The target was HipB, the antitoxin of a type II toxin-antitoxin system from Gammaproteobacteria. The binding site was a largely polar surface of helices and loops in its N-terminal region, and the binder was a 118-residue nanobody. All structures and binding effects described here were computed, and none was measured in a laboratory.

Target sequence: MIYSPKQLANQLLLIRTKNNWTQQDIAAKAGVKQATISNFENDPERCQLQTVFKIMQALQVHMQVSDTALNTMSDEDSW

Starting nanobody: QVQLVESGGGLVQPGGSLRLSCAASGFTLSNYIINWYRQVPGQGLEWVTSIYTDGDADYADSVKGRFTVSRDNPKSTVSLQMNSLKPEDTGVYYCMALSPGDDAYLHWGQGTQVTVSS

Structure prediction before any mutation:
């Protein structure tokens, strides 16, 4: 579970590092400057949400939002 | 040269406490986010807690309120105080250091075994 912008940035940094991608590699895929990636990794709480989604897409990850109550009812009953 | 070493693991009864330590050498700990993971037999690594460079921390729901992580940058150590231990907390605990930047580095410790059993 992701509980904070810092934790999200930590997880995304882990993914980038495990894949041996540089900040420049991710910046190019995300369509942002390298400084934008650096600022996100060092100060995620000040990053615009649109930029965060660009970085996530460049890292080939996506966000899922869940609610505990909805999880117990998540099986769709179309009948 | 760069090294992380965990210590403090052991066998403890349910409800007991342990204090794990992660000692760093060969790098400046203050520039690193320190993460604790645990490996439960037959499963992958489970994230437990992270302590950020400013000392703030996040915890997994399963350990929140029972575990406390802290850092002592001058001594190049991070500690994980584990209270109210449960059998489900059994596993090999790893610390992992991660820093941002193009010279970003990932350093794993060797792990320390924690066993919670009566």
């Amino acid at each position: 579970m992701i509980y904070s912008p810092k934790q999200l940035a930590n997880q995304l940094l882990l993914i980038r590092t495990k894949n041996n991608w540089t900040q420049q590699d991710i910046a190019a895929k995300a369509g942002v400057k390298q400084a934008t990636i650096s600022n996100f990794e060092n100060d995620p709480e000040r990053c615009q949400l649109q930029t965060v989604f660009k970085i996530m897409q460049a890292l080939q990850v996506h966000m899922q939002v869940s609610d505990t109550a909805l999880n117990t009812m998540s099986d769709e009953d179309s009948w | 040269q760069v090294q992380l070493v965990e210590s403090g693991g052991g066998l403890v009864q349910p409800g007991g406490s342990l204090r794990l330590s992660c000692a760093a050498s060969g790098f400046t700990l203050s520039n690193y986010i320190i993460n604790w993971y645990r490996q439960v037999p037959g499963q992958g690594l489970e994230w437990v807690t992270s302590i950020y460079t400013d000392g703030d921390a996040d915890y997994a729901d399963s350990v929140k309120g029972r575990f406390t992580v802290s850092r002592d940058n001058p001594k190049s150590t991070v500690s994980l105080q584990m209270n109210s231990l449960k059998p489900e907390d059994t596993g090999v605990y790893y610390c992992m250091a991660l820093s941002p930047g193009d010279d970003a580095y990932l350093h794993w410790g060797q792990g320390t075994q924690v066993t919670v059993s009566s």

Numbering runs sequentially along each chain, with no antibody scheme. At the start, the binder's CDR1 and CDR2 met target S4, K6, Q7 and N10, while its framework reached Y3 and Q7. CDR3 lay across target L13, L14 and T17 and extended to R16, T22, Q23, Q34, E41 and N42. Every change was made to the binder, and each variant was built on and compared with the template, meaning the best design so far.

Note on Y59F, L98Q and D102T: predicted binding went down. The variant could not be placed reliably, so only the old contacts offered clues. Binder L98 had rested against target L13, L14 and T17, a mostly greasy patch that may suit glutamine poorly. Binder D102 had hydrogen-bonded to target Q23 and Q34, while Y59 had only grazed Y3. The starting design remained the template.

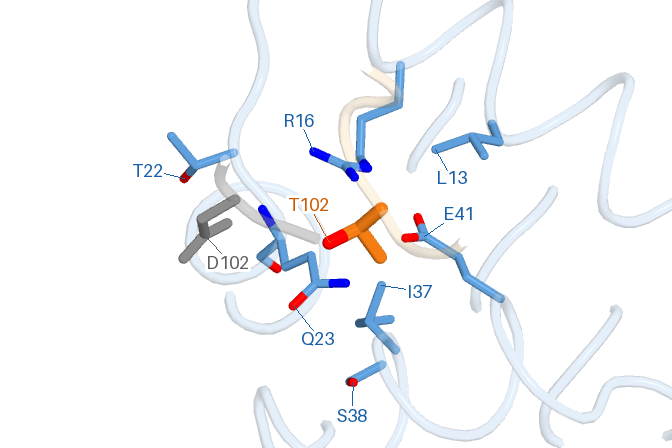
D102T laid onto the earlier pose near target R16, T22 and Q23, with the old side chain gray, the new one orange and target residues blue. In every panel, a dashed line is a polar contact in that particular model; the text follows the consensus of the predictions, so the two can differ.

N35H, P100I, G101N and D102N on the target: a probable large impairment. Again no dependable pose emerged. Binder N35 had hydrogen-bonded to target N10, and P100, G101 and D102 had fitted against L13, R16, Q23 and E41. Replacing both proline and glycine could have reshaped the loop, but no single change could be blamed.

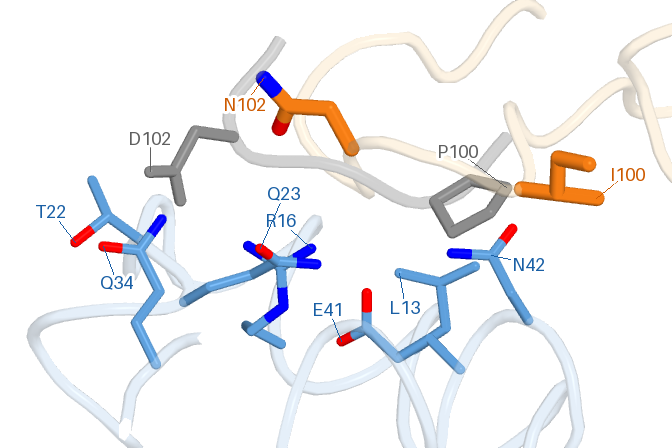
D102N and P100I laid onto the earlier pose, with target L13, Q23, Q34 and E41.

Carrying Y59F, L98Y, D102Y and Y105F, the binder was predicted to bind far less well than the template, and its position was uncertain. Binder Y59 and Y105 had made little or no contact. The new tyrosines at 98 and 102 were likelier suspects, since they put bulky rings where smaller residues had met target L13 and Q23.

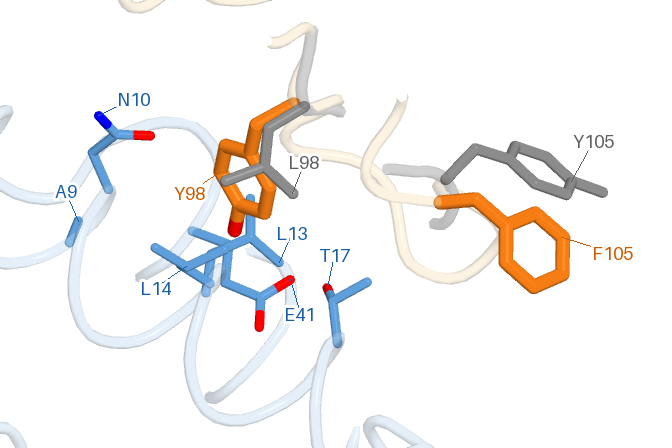
L98Y and Y105F laid onto the earlier pose, with target N10, L13, L14 and T17.

The outcome of T53R, L98I, D102N and L106Y was a large predicted gain in binding. Binder R53 hydrogen-bonded to target N42, where threonine had made no steady contact. I98 stayed against target L13 and T17, and Y106 leaned on T17 where leucine had met L14. Binder N102 kept the bonds to target Q23 and Q34 and added others to R16 and the Q24 backbone. An amide can donate as well as accept hydrogen bonds, which may suit this polar corner, although the credit could not be divided. All four changes entered the template.

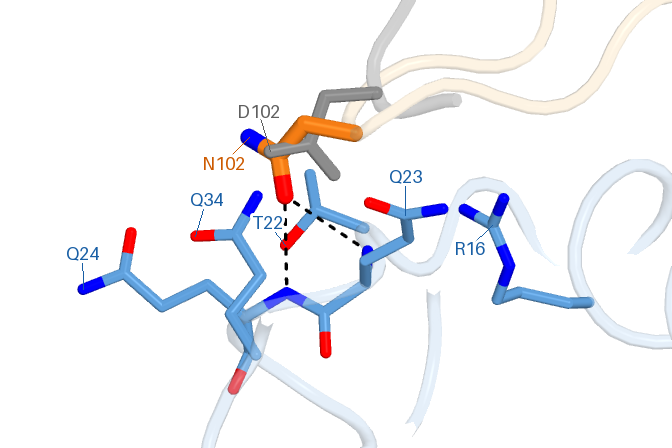
D102N among target R16, T22, Q23, Q24 and Q34.

Relative to this template, Y52F, D56V and Y106H greatly weakened the predicted association. Binder F52 still touched target K6 and N10 but lacked the hydroxyl that had bonded to the Q7 backbone. V56 gave up a salt bridge with target K6. H106 stayed against target T17 and added a hydrogen bond, so the CDR2 losses seemed the more plausible cause.

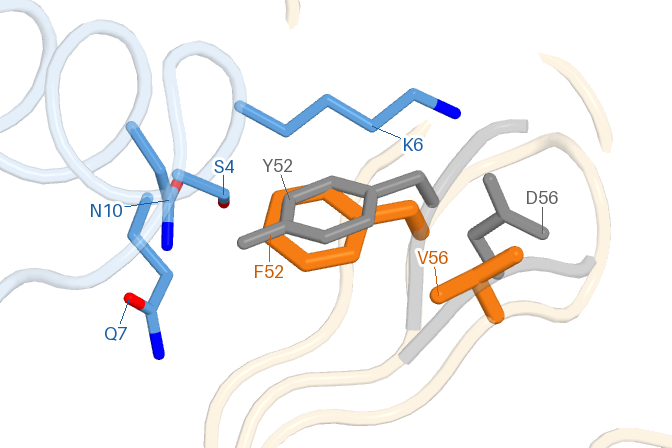
Y52F and D56V beside target S4, K6, Q7 and N10.

Note on I33M, D54E, D58S and G101D: predicted binding fell sharply. No trustworthy arrangement of the complex was found. These changes touched much of the interface at once: binder I33 had met target N10, D54 had paired with K6, D58 had met S4 and Q7, and the G101 backbone had bonded to R16 and Q23. Their separate costs were unknown.

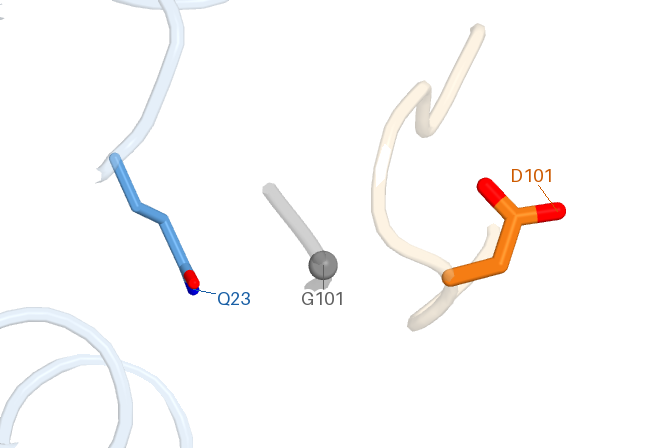
G101D laid onto the earlier pose next to target Q23.

P100A on the target: a probable large impairment. The binder's proline ring had nestled against target L13, E41 and N42, which alanine only brushed. Binder D56 also ended up near target E45, a like charge. In this template, proline may have helped both by filling space and by stiffening the loop.

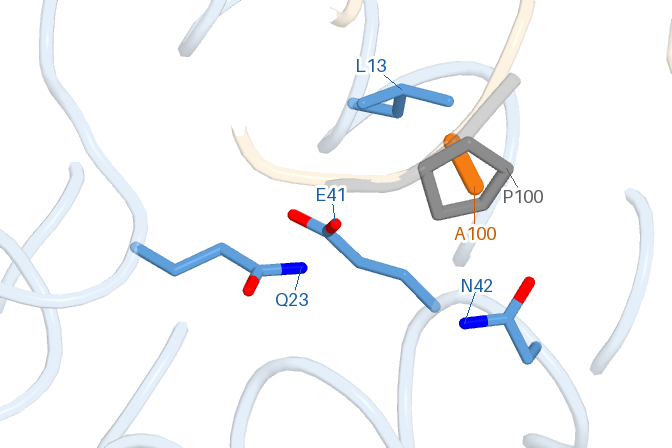
P100A with target L13, Q23, E41 and N42.

Carrying D103R, the binder improved on the template in predicted binding. Aspartate had scarcely reached target T22, whereas arginine lay against it, presumably using its long aliphatic stem. The change also removed a negative charge from the loop, though no new salt bridge appeared. R103 was carried forward.

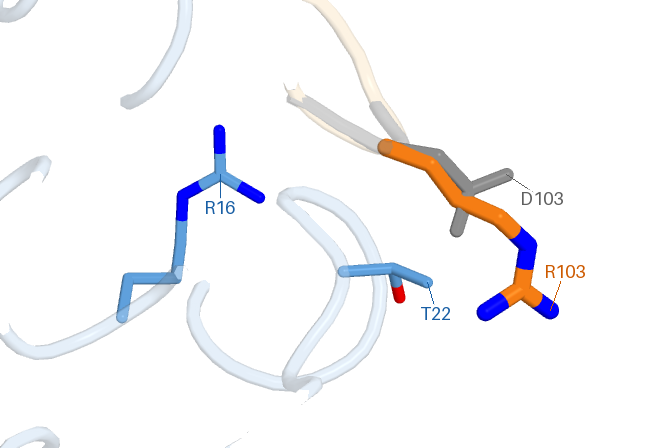
D103R beside target R16 and T22.

The outcome of R53T, I98L, S99Q and N102D was a large predicted loss of binding. Three of these restored starting residues. Binder T53 lost the bond to target N42, and L98 touched only L13, where isoleucine in this template also reached L14 and T17. Q99 merely skimmed L13. Binder D102 kept the hydrogen bonds but lost contact with target T22, so the loss could not simply be traced to broken bonds at 102.

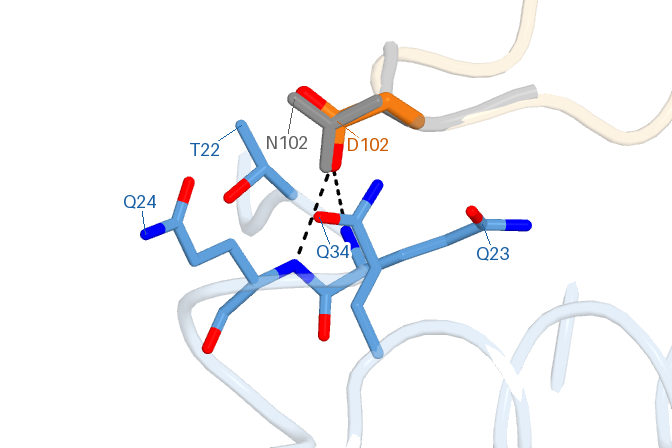
N102D with target T22, Q23, Q24 and Q34.

Relative to the template, I98V, P100S and N102I greatly weakened the computed association. The shorter binder V98 no longer reached target T17. I102 kept its main-chain bonds but, lacking a polar side chain, lost those to target Q34 and the Q23 and Q24 backbone. Binder S100 formed hydrogen bonds to target Q23 and E41, which evidently did not make up the difference.

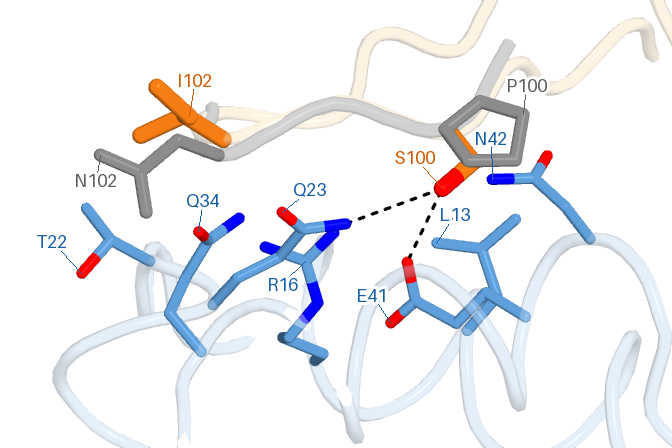
N102I and P100S with target L13, T22, Q23, Q34 and E41.

Note on Y52H, S99R and P100A: predicted binding went up. Binder H52 kept only the contact with target K6, R99 found no steady partner, and A100 touched its surroundings lightly. Elsewhere, binder N35, D56 and D61 settled against target L14, K6 and M1 respectively, while the bonds from R53 to N42 and from D58 to S4 disappeared. These contacts did not clearly explain the gain. P100A alone had been costly in an earlier template, so its effect may depend on its neighbours. All three changes joined the template.

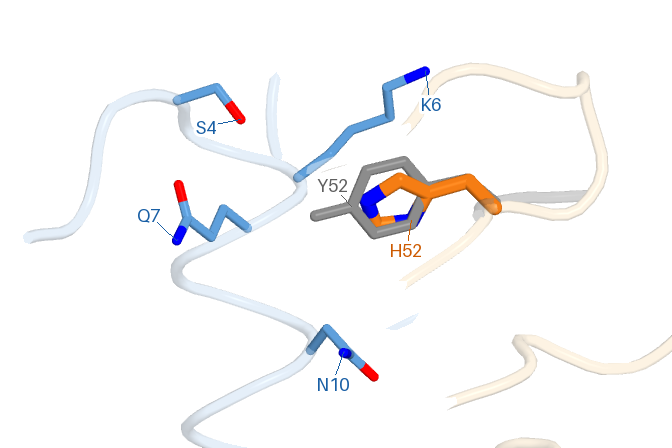
Y52H near target S4, K6, Q7 and N10.

S50R on the target: a probable large impairment. Binder S50 had hydrogen-bonded to target N10, and with arginine the complex had no credible pose. A long, charged side chain probably could not fit the space that serine had occupied.

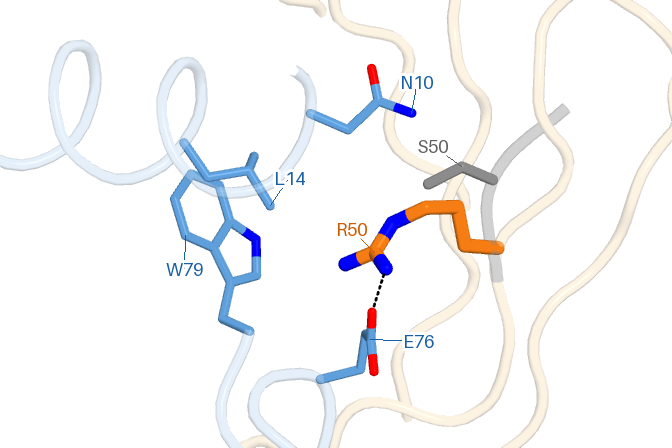
S50R laid onto the earlier pose, with target N10, L14, E76 and W79.

Carrying G101S, the binder was essentially unchanged from the template in predicted binding. The bonds to target R16 and Q23 came from the binder's backbone, and serine preserved them, while A100 moved against target L13. A small side chain thus seemed tolerable here, but the template kept glycine.

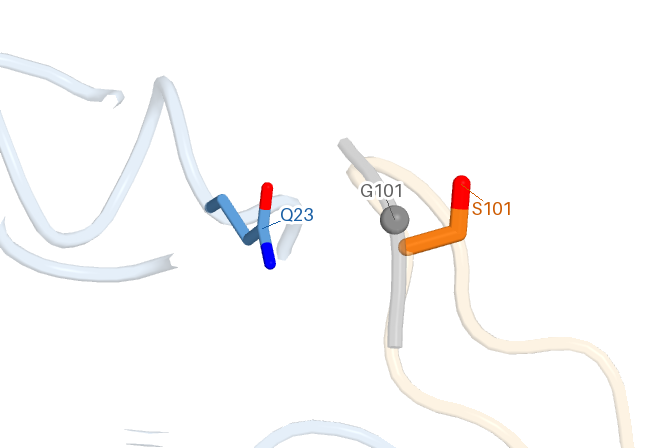
G101S next to target Q23.

The outcome of D58V was a large predicted loss of binding. Valine lay against target Q7 as aspartate had, and the only contact lost was between binder D61 and target M1. That hardly accounted for so large an effect. Possibly a branched, nonpolar residue was ill suited to the polar surroundings of target S4 and Q7.

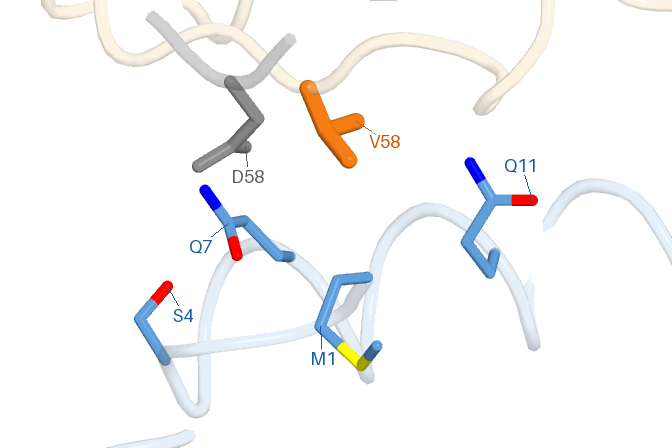
D58V with target M1, S4, Q7 and Q11.

Relative to the template, D56E, G101H, N102A and Y106F weakened the predicted association. Binder E56 kept the salt bridge to target K6 but fitted less closely against it. H101 retained its backbone bonds, and F106 still met target T17. Binder A102 lost the most, giving up contact with target T22 and bonds to Q23, Q24 and Q34. That again suggested a role for a polar side chain at 102, without isolating it.

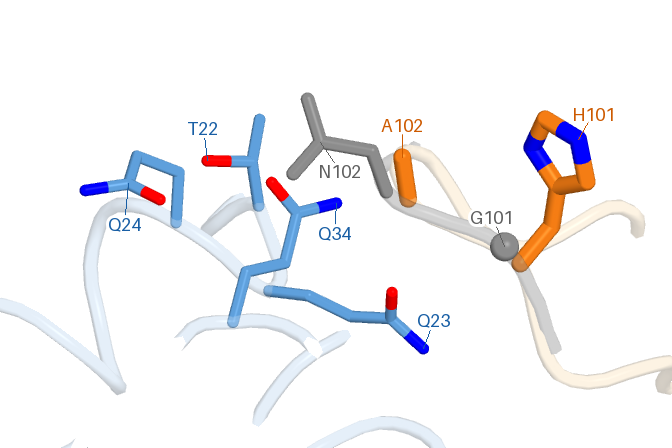
N102A and G101H with target T22, Q23, Q24 and Q34.

Note on S50I: predicted binding dropped steeply. Isoleucine touched target N10 but could not hydrogen-bond to it. Nearby, binder I33 came away from target N10 and N35 from L14, while D56 approached the like-charged E45. Together with S50R, this suggested that position 50 needed to be small and polar.

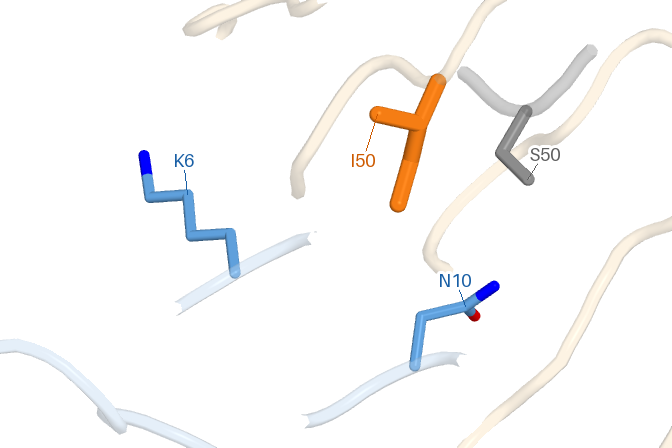
S50I beside target K6 and N10.

A104N on the target: a probable large impairment. Binder A104 had sat against target T17. Asparagine instead touched T22 and hydrogen-bonded to R16, Q24 and the Q23 backbone, but the whole pose shifted. Binder N35, D56 and N102 lost their close fit with target L14, K6 and T22 respectively. The new bonds apparently came at the expense of the wider interface.

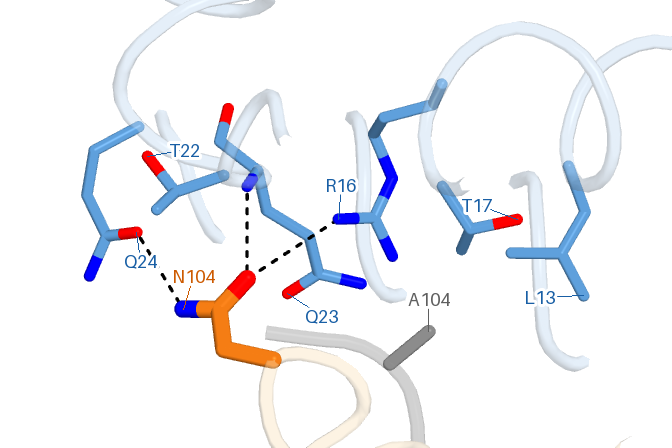
A104N among target R16, T17, T22, Q23 and Q24.

The best design overall was the template carrying Y52H, T53R, L98I, S99R, P100A, D102N, D103R and L106Y. It was predicted to bind far better than the start, with a confidently modelled interface.

Final sequence: QVQLVESGGGLVQPGGSLRLSCAASGFTLSNYIINWYRQVPGQGLEWVTSIHRDGDADYADSVKGRFTVSRDNPKSTVSLQMNSLKPEDTGVYYCMAIRAGNRAYYHWGQGTQVTVSS

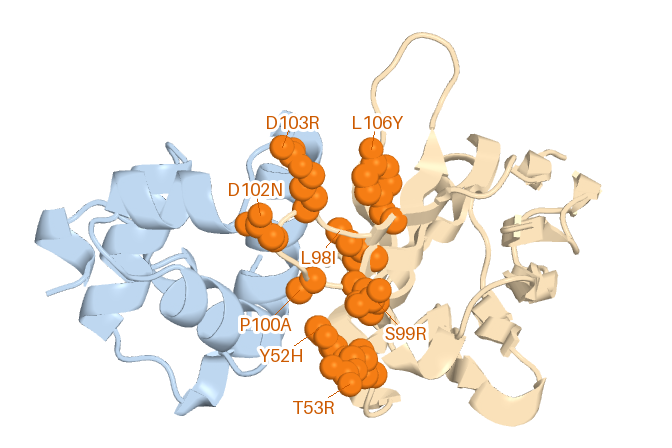
The whole final complex, with the target pale blue, the binder pale orange and side chains that differ from the start as orange spheres.

Against this target, the predictions favored small polar residues around target N10, supplied by binder S50 and N35, with I33 alongside. They favored aspartates at binder 54 and 56 to pair with target K6, and at 58 beside Q7, while D61 held target M1 and Y3. The patch of target L13, L14 and T17 was best covered by largely nonpolar side chains: binder M96, I98, A104 and Y106. At target R16 and T22 through Q24, the preferred loop had glycine or serine at 101, a hydrogen-bonding asparagine at 102 that also reached Q34, and arginine at 103.

The clearest changes to avoid, each tested alone, were arginine or isoleucine at 50, valine at 58 and asparagine at 104. Alanine at 100 fared well only in a design that also carried H52, R99 and R103. Nonpolar residues at 102, and glutamine, tyrosine or valine at 98, appeared only in losing combinations, which made them weaker warnings. Throughout, an added hydrogen bond was no guarantee of better predicted binding when existing contacts were lost with it.